User: Here are two sequences. The target is the flagellar protein FlgN, from bacteria: MPGYFLSFALANEVFQPSDRLVLLKRREELYRKLLELSQRQFVESETREWDWLLDLKQKCIDELMKLDELENQWNEIHRLDYSPQELETLQNLESLLGRLLESEEATENSMNLEKQFLSKEMSQLRQQVHYSQGSKNPTPGRTKKIY
The starting binder is an antibody Fv, heavy chain (HC) then light chain (LC): VH: QVQLQQSDAELVKPGASVKISCKASGYTFTSYTMHWAKQKPEQGLEWIGYIYPGNGKTKYNEKFKGKATLTADKSSSTAYMQLNSLTSEDSAVYFCKRTNSKHWGQGTTLTVSS VL: DIQMTQSPASLSVSVGETVTITCRASENILEALAWYQQKQGKSPQLLVYAGDSLADGVPSRFSGSGSGTQYSLKINSLQSEDFGSYYCQHTLSAPRTFGGGTRLEIK
Where does the binder sit?

Expert: Across a helical stretch of FlgN and the loop beside it. Target K33, E36, L37, R40, E44, E46, T47, D55, L56 and K59 lie in helices; R48, E49, W50, D51 and W52 lie in loops. HC mostly covers E44 to W52, while LC spans K33 to R40, W52 and L56 to K59. The site is rich in charge, with one prominent aromatic, W52. Binder numbering runs sequentially along each chain. Every structure and outcome here is computed, read from a model's confidence in the interface, and nothing has been measured.

User: Quick question: does the LC R96E mutation make the binder bind the target better?

Expert: No, it is predicted to bind far worse. R96, in CDR-L3, forms a salt bridge with target E49. With E96 the model can no longer place the antibody convincingly, so there are no new contacts to read. The likely reason is charge: a glutamate facing a glutamate repels where arginine attracted. The starting design remains the running best.

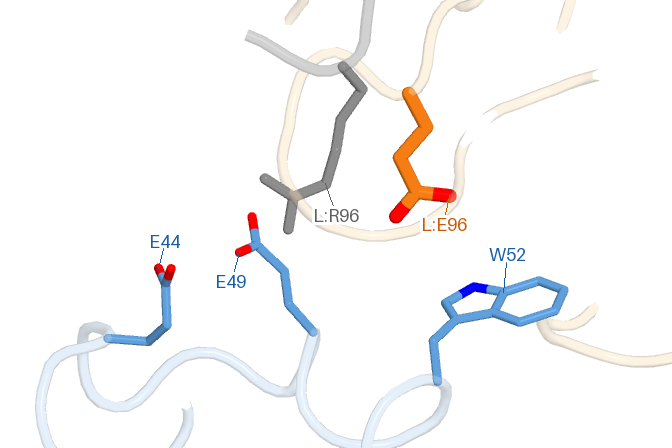
LC R96E in close-up, with the old side chain in gray, the new one in orange and target residues E44, E49 and W52 in blue. Here and below, any dashes link polar atoms that lie close in one sampled model; only those that persist from model to model count as bonds in the text.

User: Relative to the running best, is the LC E31Q variant a tighter or a looser binder?

Expert: Looser, by a large predicted margin. E31 sits in CDR-L1 and pairs with target K33 in a salt bridge. Glutamine is nearly the same size but neutral, and the model finds no reliable placement for it. That suggests the negative charge matters here, not just the shape. The running best is unchanged.

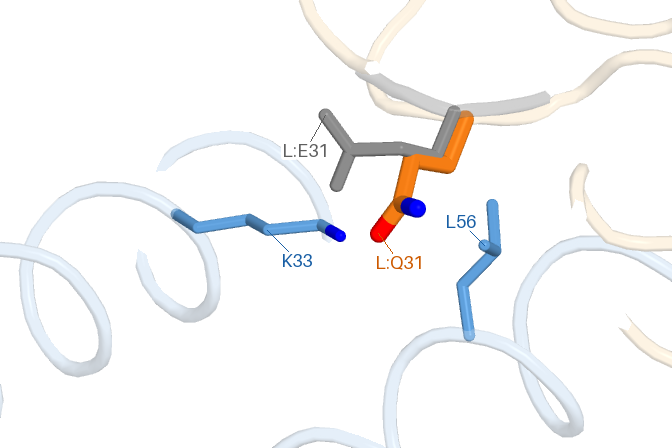
LC E31Q laid onto the earlier design's pose, with target K33 and L56.

User: Now four mutations together: HC Y52K, LC Y49G, LC A50G and LC D52E. Which way does predicted binding move?

Expert: Sharply downward. In the running best, HC Y52 (CDR-H2) packs against target T47 and R48. LC Y49, a framework residue, only grazes D55. In CDR-L2, LC A50 packs on L56 and its backbone hydrogen-bonds to K59, while LC D52 makes a salt bridge with K59. The variant has no dependable pose. K52 would put a positive charge near target R48, a plausible problem, but the four mutations can't be separated. The starting design still leads.

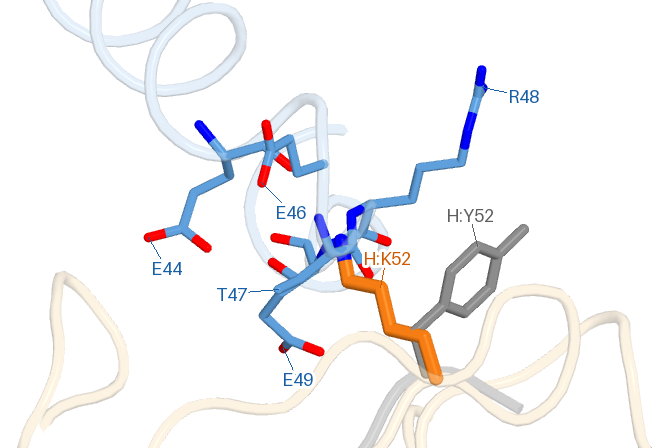
HC Y52K laid onto the earlier design's pose, with target E44, E46, T47, R48 and E49.

User: Does HC Y52L on its own leave the binder's affinity intact?

Expert: Yes, predicted affinity is about the same. Y52 packs on target T47 and R48; L52 keeps the T47 contact and loses the one to R48. Leucine is still greasy enough to cover the threonine, which may be most of what this position has to do. With no gain, the mutation isn't carried forward.

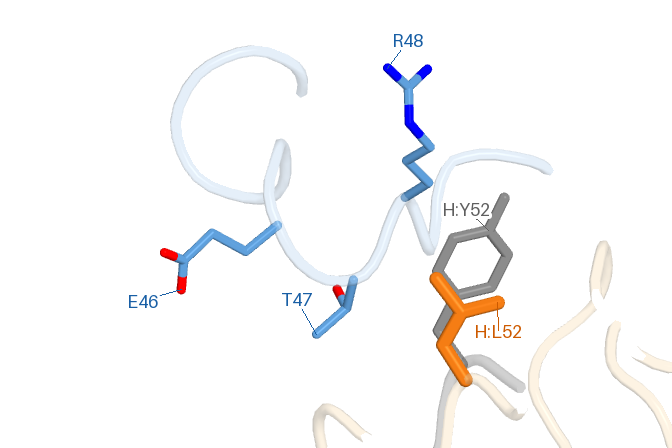
HC Y52L in close-up, with target E46, T47 and R48.

User: I'd like to know whether a variant with HC Y32N, HC Y50D, HC Y52F and LC E31L is expected to keep, gain or lose binding.

Expert: It is expected to lose a great deal. HC Y32 (CDR-H1) only brushes target D51. HC Y50 (CDR-H2) hydrogen-bonds to E44 and T47 and packs on T47 and E49, HC Y52 packs on T47 and R48, and LC E31 holds K33. None of the replacements can be placed with confidence. E31L removes the charge that pairs with K33, and losing that charge alone, in E31Q, was predicted to be just as serious; the other three mutations may add to the harm. The running best stands.

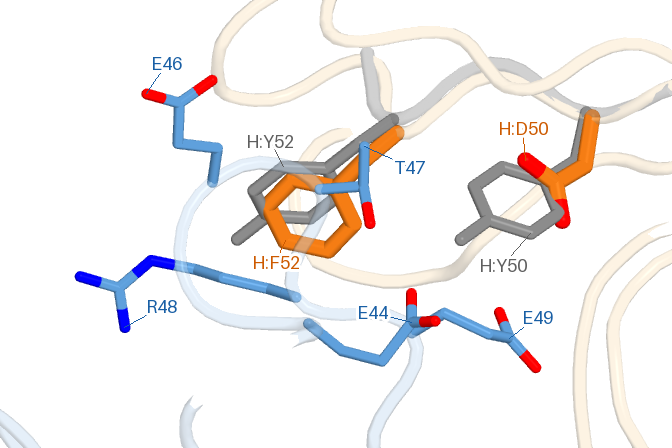
HC Y50D and HC Y52F laid onto the earlier design's pose, with target E44, E46, T47, R48 and E49.

User: Does combining HC Y32G, HC T33W, LC T91S and LC R96N make the binder bind better?

Expert: No, the prediction is much worse binding. HC Y32 has only a light contact with target D51. HC T33 (CDR-H1) hydrogen-bonds to E49. LC T91 (CDR-L3) packs on W52 and hydrogen-bonds to it through its own backbone, and LC R96 bridges to E49. The modelled interface is lost. R96N swaps a positive charge for a neutral side chain opposite E49, which probably hurts, though the blame can't be divided. The starting design is kept.

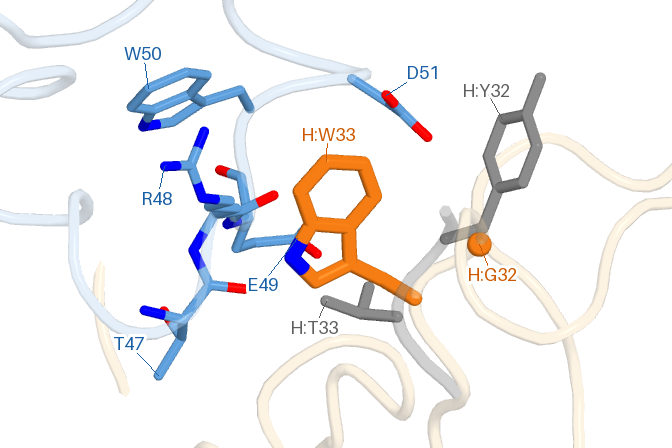
HC T33W and HC Y32G laid onto the earlier design's pose, with target T47, R48, E49, W50 and D51.

User: And HC T33L, HC T99S, HC N100Y and LC L30R: tighter or looser than the running best?

Expert: Much looser, by prediction. HC T33 and HC T99 (CDR-H3) each hydrogen-bond to target E49. HC N100 packs on D51 and W52, and its side chain hydrogen-bonds to the backbone of D51. LC L30 (CDR-L1) packs on K33, E36 and L37. The new residues have no trustworthy position. L30R brings a positive charge up to K33, a possible clash of like charges, but no single mutation can be held responsible. The running best doesn't move.

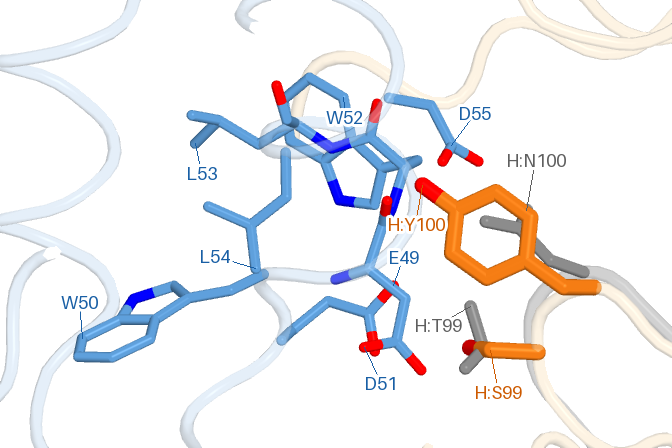
HC N100Y and HC T99S laid onto the earlier design's pose, with target residues E49 to D55.

User: For LC T91V, what is the direction of any change?

Expert: No clear direction: predicted binding is about the same. T91 packs on target W52 and its backbone hydrogen-bonds there. V91 still packs on W52 but loses that hydrogen bond. Elsewhere, the backbone of LC L30 gains a hydrogen bond to K33, and HC K57 stops packing on E46. Valine is about threonine's size, so it probably covers the tryptophan equally well. The variant isn't adopted.

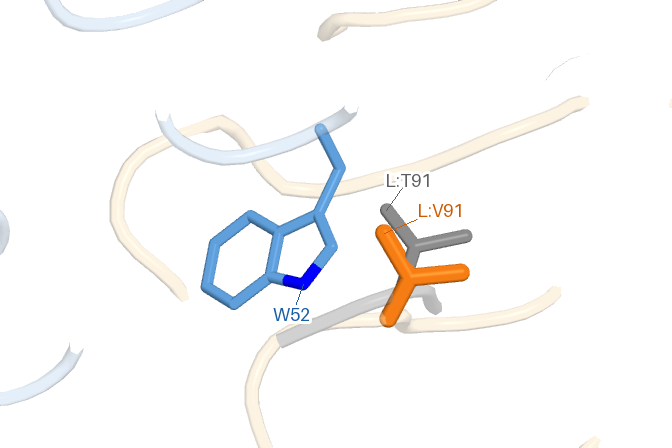
LC T91V in close-up, with target W52.

User: Does HC T99H leave affinity intact?

Expert: No, predicted affinity drops a long way. T99, in CDR-H3, hydrogen-bonds to target E49. H99 leaves the model without a convincing pose. Histidine is also polar, so the contacts don't explain so large a fall. The starting design remains the reference.

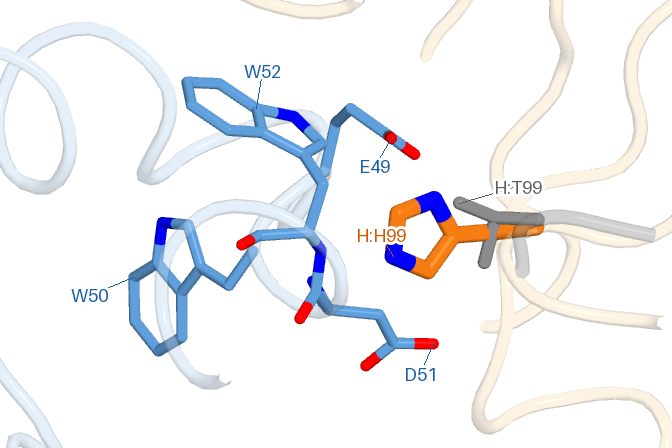
HC T99H laid onto the earlier design's pose, with target E49, W50, D51 and W52.

User: Is LC E27R expected to keep, gain or lose binding?

Expert: It is expected to gain. E27, in CDR-L1, has no steady contact with the target. R27 forms a salt bridge with target E36, although it also sits near the like-charged R40. HC H35 now packs on E49, and LC L46 on W52. The new pairing of opposite charges probably outweighs the repulsion. This variant becomes the running best, so R27 is carried forward.

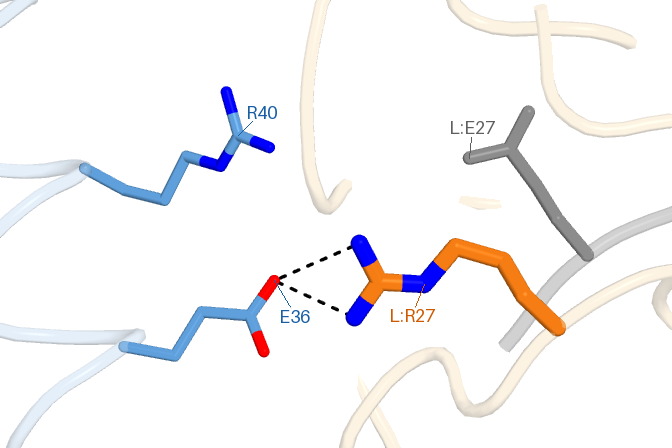
LC E27R in close-up, with target E36 and R40.

User: On that new background, do HC T33S, HC Y50K, LC Y49L and LC L92T together improve binding?

Expert: No, binding is predicted to be far worse. HC T33 now both hydrogen-bonds to and packs on target E49. HC Y50 hydrogen-bonds to E44 and T47 and packs on T47 and E49. LC Y49 packs on W52 and D55, and LC L92 (CDR-L3) lightly touches E36, L37 and R40. The variant has no reliable pose. A lysine at HC 50 might seem suited to the nearby glutamates, so charge doesn't explain the result, and the contacts don't show which mutation is at fault. The running best keeps its place.

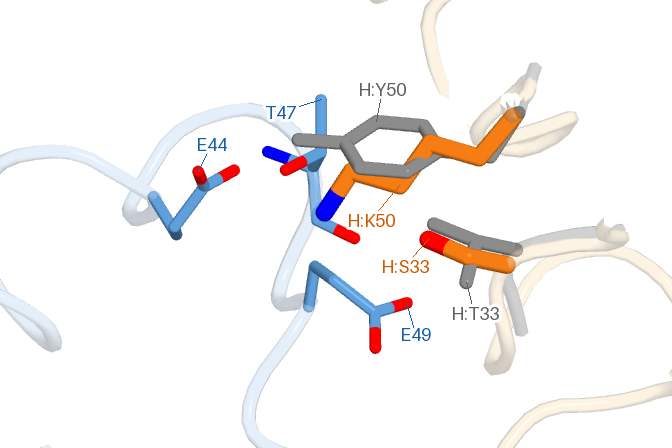
HC Y50K and HC T33S laid onto the earlier design's pose, with target E44, T47 and E49.

User: Next, HC T33L, LC R27D, LC L30I and LC A50V. Tighter or looser?

Expert: Looser again, and heavily so in the prediction. HC T33 contacts target E49, LC R27 bridges to E36, LC L30 packs on K33, E36 and L37, and LC A50 packs on L56 with a backbone hydrogen bond to K59. All four lose a confident placement. R27D sets a negative charge against E36, the reverse of the pairing just gained, and this may contribute, though the others can't be cleared. Nothing is carried forward.

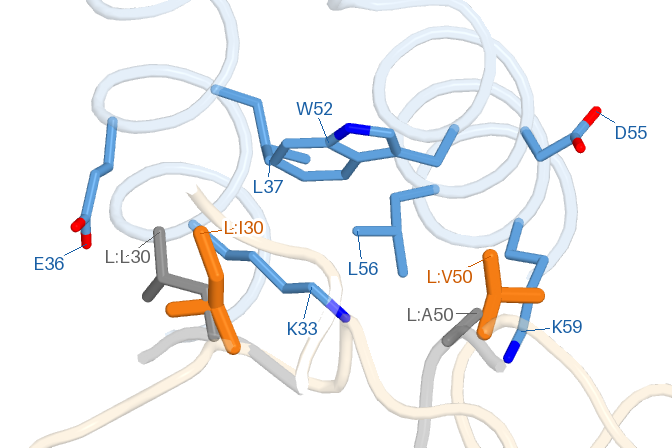
LC L30I and LC A50V in close-up, with target K33, E36, L37, W52, D55, L56 and K59.

User: Which way does binding go with HC T33G, HC T99I, LC S93N and LC R96K?

Expert: Upward: binding is predicted to improve. HC T33 gives up its hydrogen bond to target E49, and G33 hardly meets that residue. HC T99 had hydrogen bonds to E49 and D51; I99 instead packs on E49, W50 and D51. LC S93 (CDR-L3) only skimmed R40, while N93 packs on it. LC K96 keeps the salt bridge to E49 and adds one to D51. HC K57 also gains packing on T47, and HC N100 on W52, while HC H35 loses its packing on E49 and HC Y50 its hydrogen bond to E44. The added packing and charge pairing may outweigh those losses, but the credit belongs to the set. All four are carried forward in a new running best.

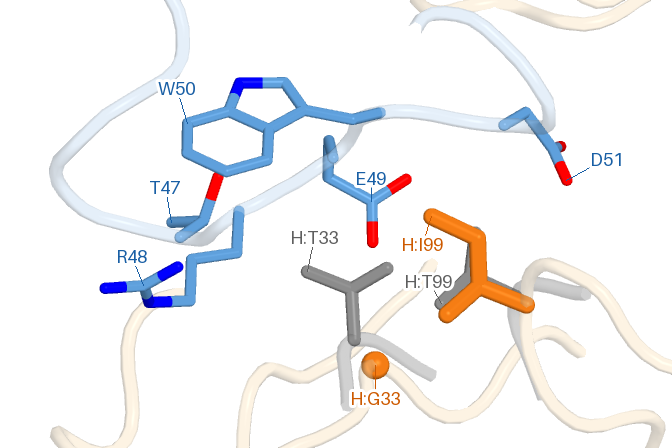
HC T99I and HC T33G in close-up, with target T47, R48, E49, W50 and D51.

User: Does LC E31W leave affinity intact?

Expert: No, a steep drop is predicted. E31 is still in its salt bridge with target K33, and W31 yields no believable pose. Tryptophan is large and carries no charge, so K33 probably loses its partner, as with E31Q. The running best stays.

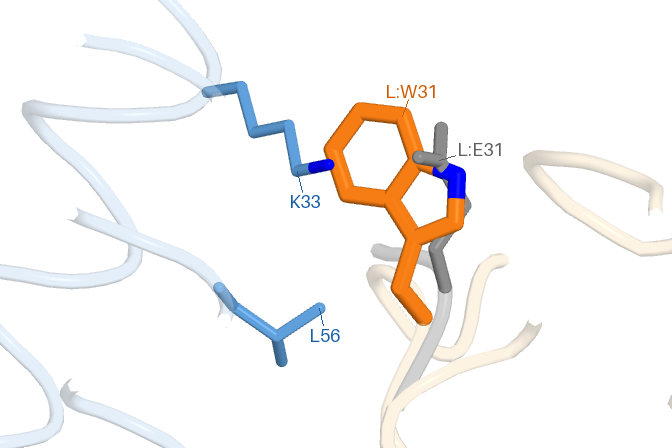
LC E31W laid onto the earlier design's pose, with target K33 and L56.

User: Would HC Y50N, HC Y52Q, LC R27F and LC T91I together be expected to keep, gain or lose binding?

Expert: To lose it, and by a lot. HC Y50 packs on target T47 and E49, HC Y52 on T47, and LC T91 on D51 and W52, while LC R27 bridges to E36. No replacement is placed with confidence. R27F gives up the charge that pairs with E36, a likely cost, but its share can't be isolated. The running best is retained.

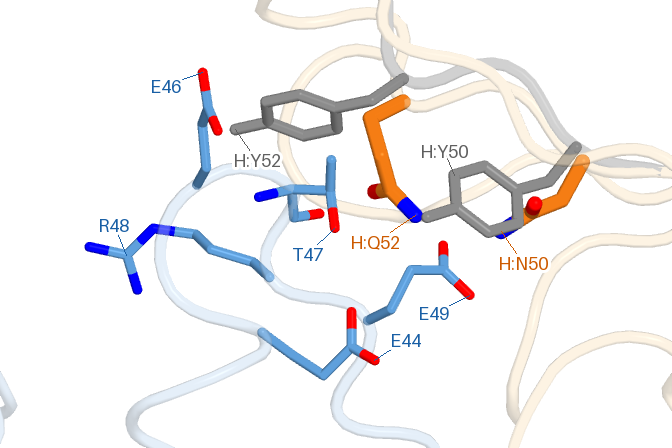
HC Y52Q and HC Y50N laid onto the earlier design's pose, with target E44, E46, T47, R48 and E49.

User: Does LC L30K make the binder bind better?

Expert: No, it is predicted to bind far worse. L30 packs on target K33, E36 and L37. In the variant the antibody adopts a different pose, and K30 has only a faint contact with W52. Placing a lysine where leucine sat beside K33 probably brings like charges together and loses greasy packing. The running best is unchanged.

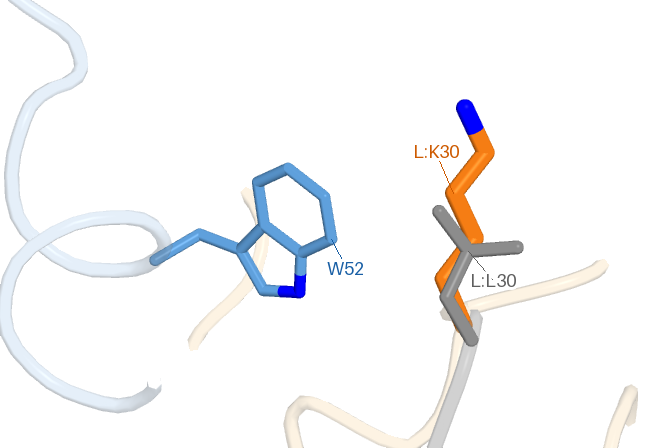
LC L30K, with the old binder laid onto the new pose, and target W52.

User: So which design finishes best?

Expert: The one carrying LC E27R plus HC T33G, HC T99I, LC S93N and LC R96K. It is predicted to be far better than the start, with moderate confidence in its interface. Whether it really binds is unknown. Its sequence is: VH: QVQLQQSDAELVKPGASVKISCKASGYTFTSYGMHWAKQKPEQGLEWIGYIYPGNGKTKYNEKFKGKATLTADKSSSTAYMQLNSLTSEDSAVYFCKRINSKHWGQGTTLTVSS VL: DIQMTQSPASLSVSVGETVTITCRASRNILEALAWYQQKQGKSPQLLVYAGDSLADGVPSRFSGSGSGTQYSLKINSLQSEDFGSYYCQHTLNAPKTFGGGTRLEIK

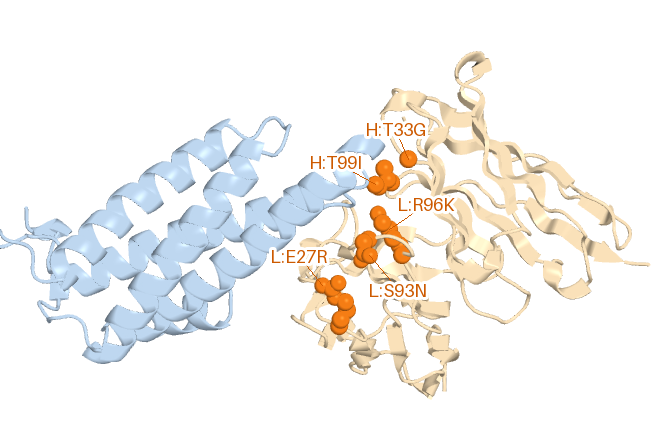
The whole final complex, with the target in pale blue, the binder in pale orange and the side chains that differ from the start as orange spheres.

User: What does this target want from a binder?

Expert: The predictions favor matching its charges first. LC 31 should be negative to hold target K33: glutamine and tryptophan each failed alone, and leucine failed within a group. LC 96 should be positive to face E49 and D51; arginine and lysine both serve, glutamate failed alone and asparagine in a group. Arginine at LC 27 helps by reaching E36. LC D52 pairs with K59, but it was only changed within a group, so its importance is less certain.

Greasy contacts come next. LC 30 favors leucine against K33, E36 and L37, and lysine there is best avoided. LC 91 needs something modest that covers W52, such as threonine or valine. HC 52 tolerates tyrosine or leucine over T47. HC 50 is best left as tyrosine, though its replacements were only tried in groups.

Two lessons stay tentative. Isoleucine at HC 99 and glycine at HC 33 came in with a successful set, so neither is proven alone, while histidine at HC 99 is one to avoid. Above all, the predictions favor keeping the charge pairs intact while adding contacts around them.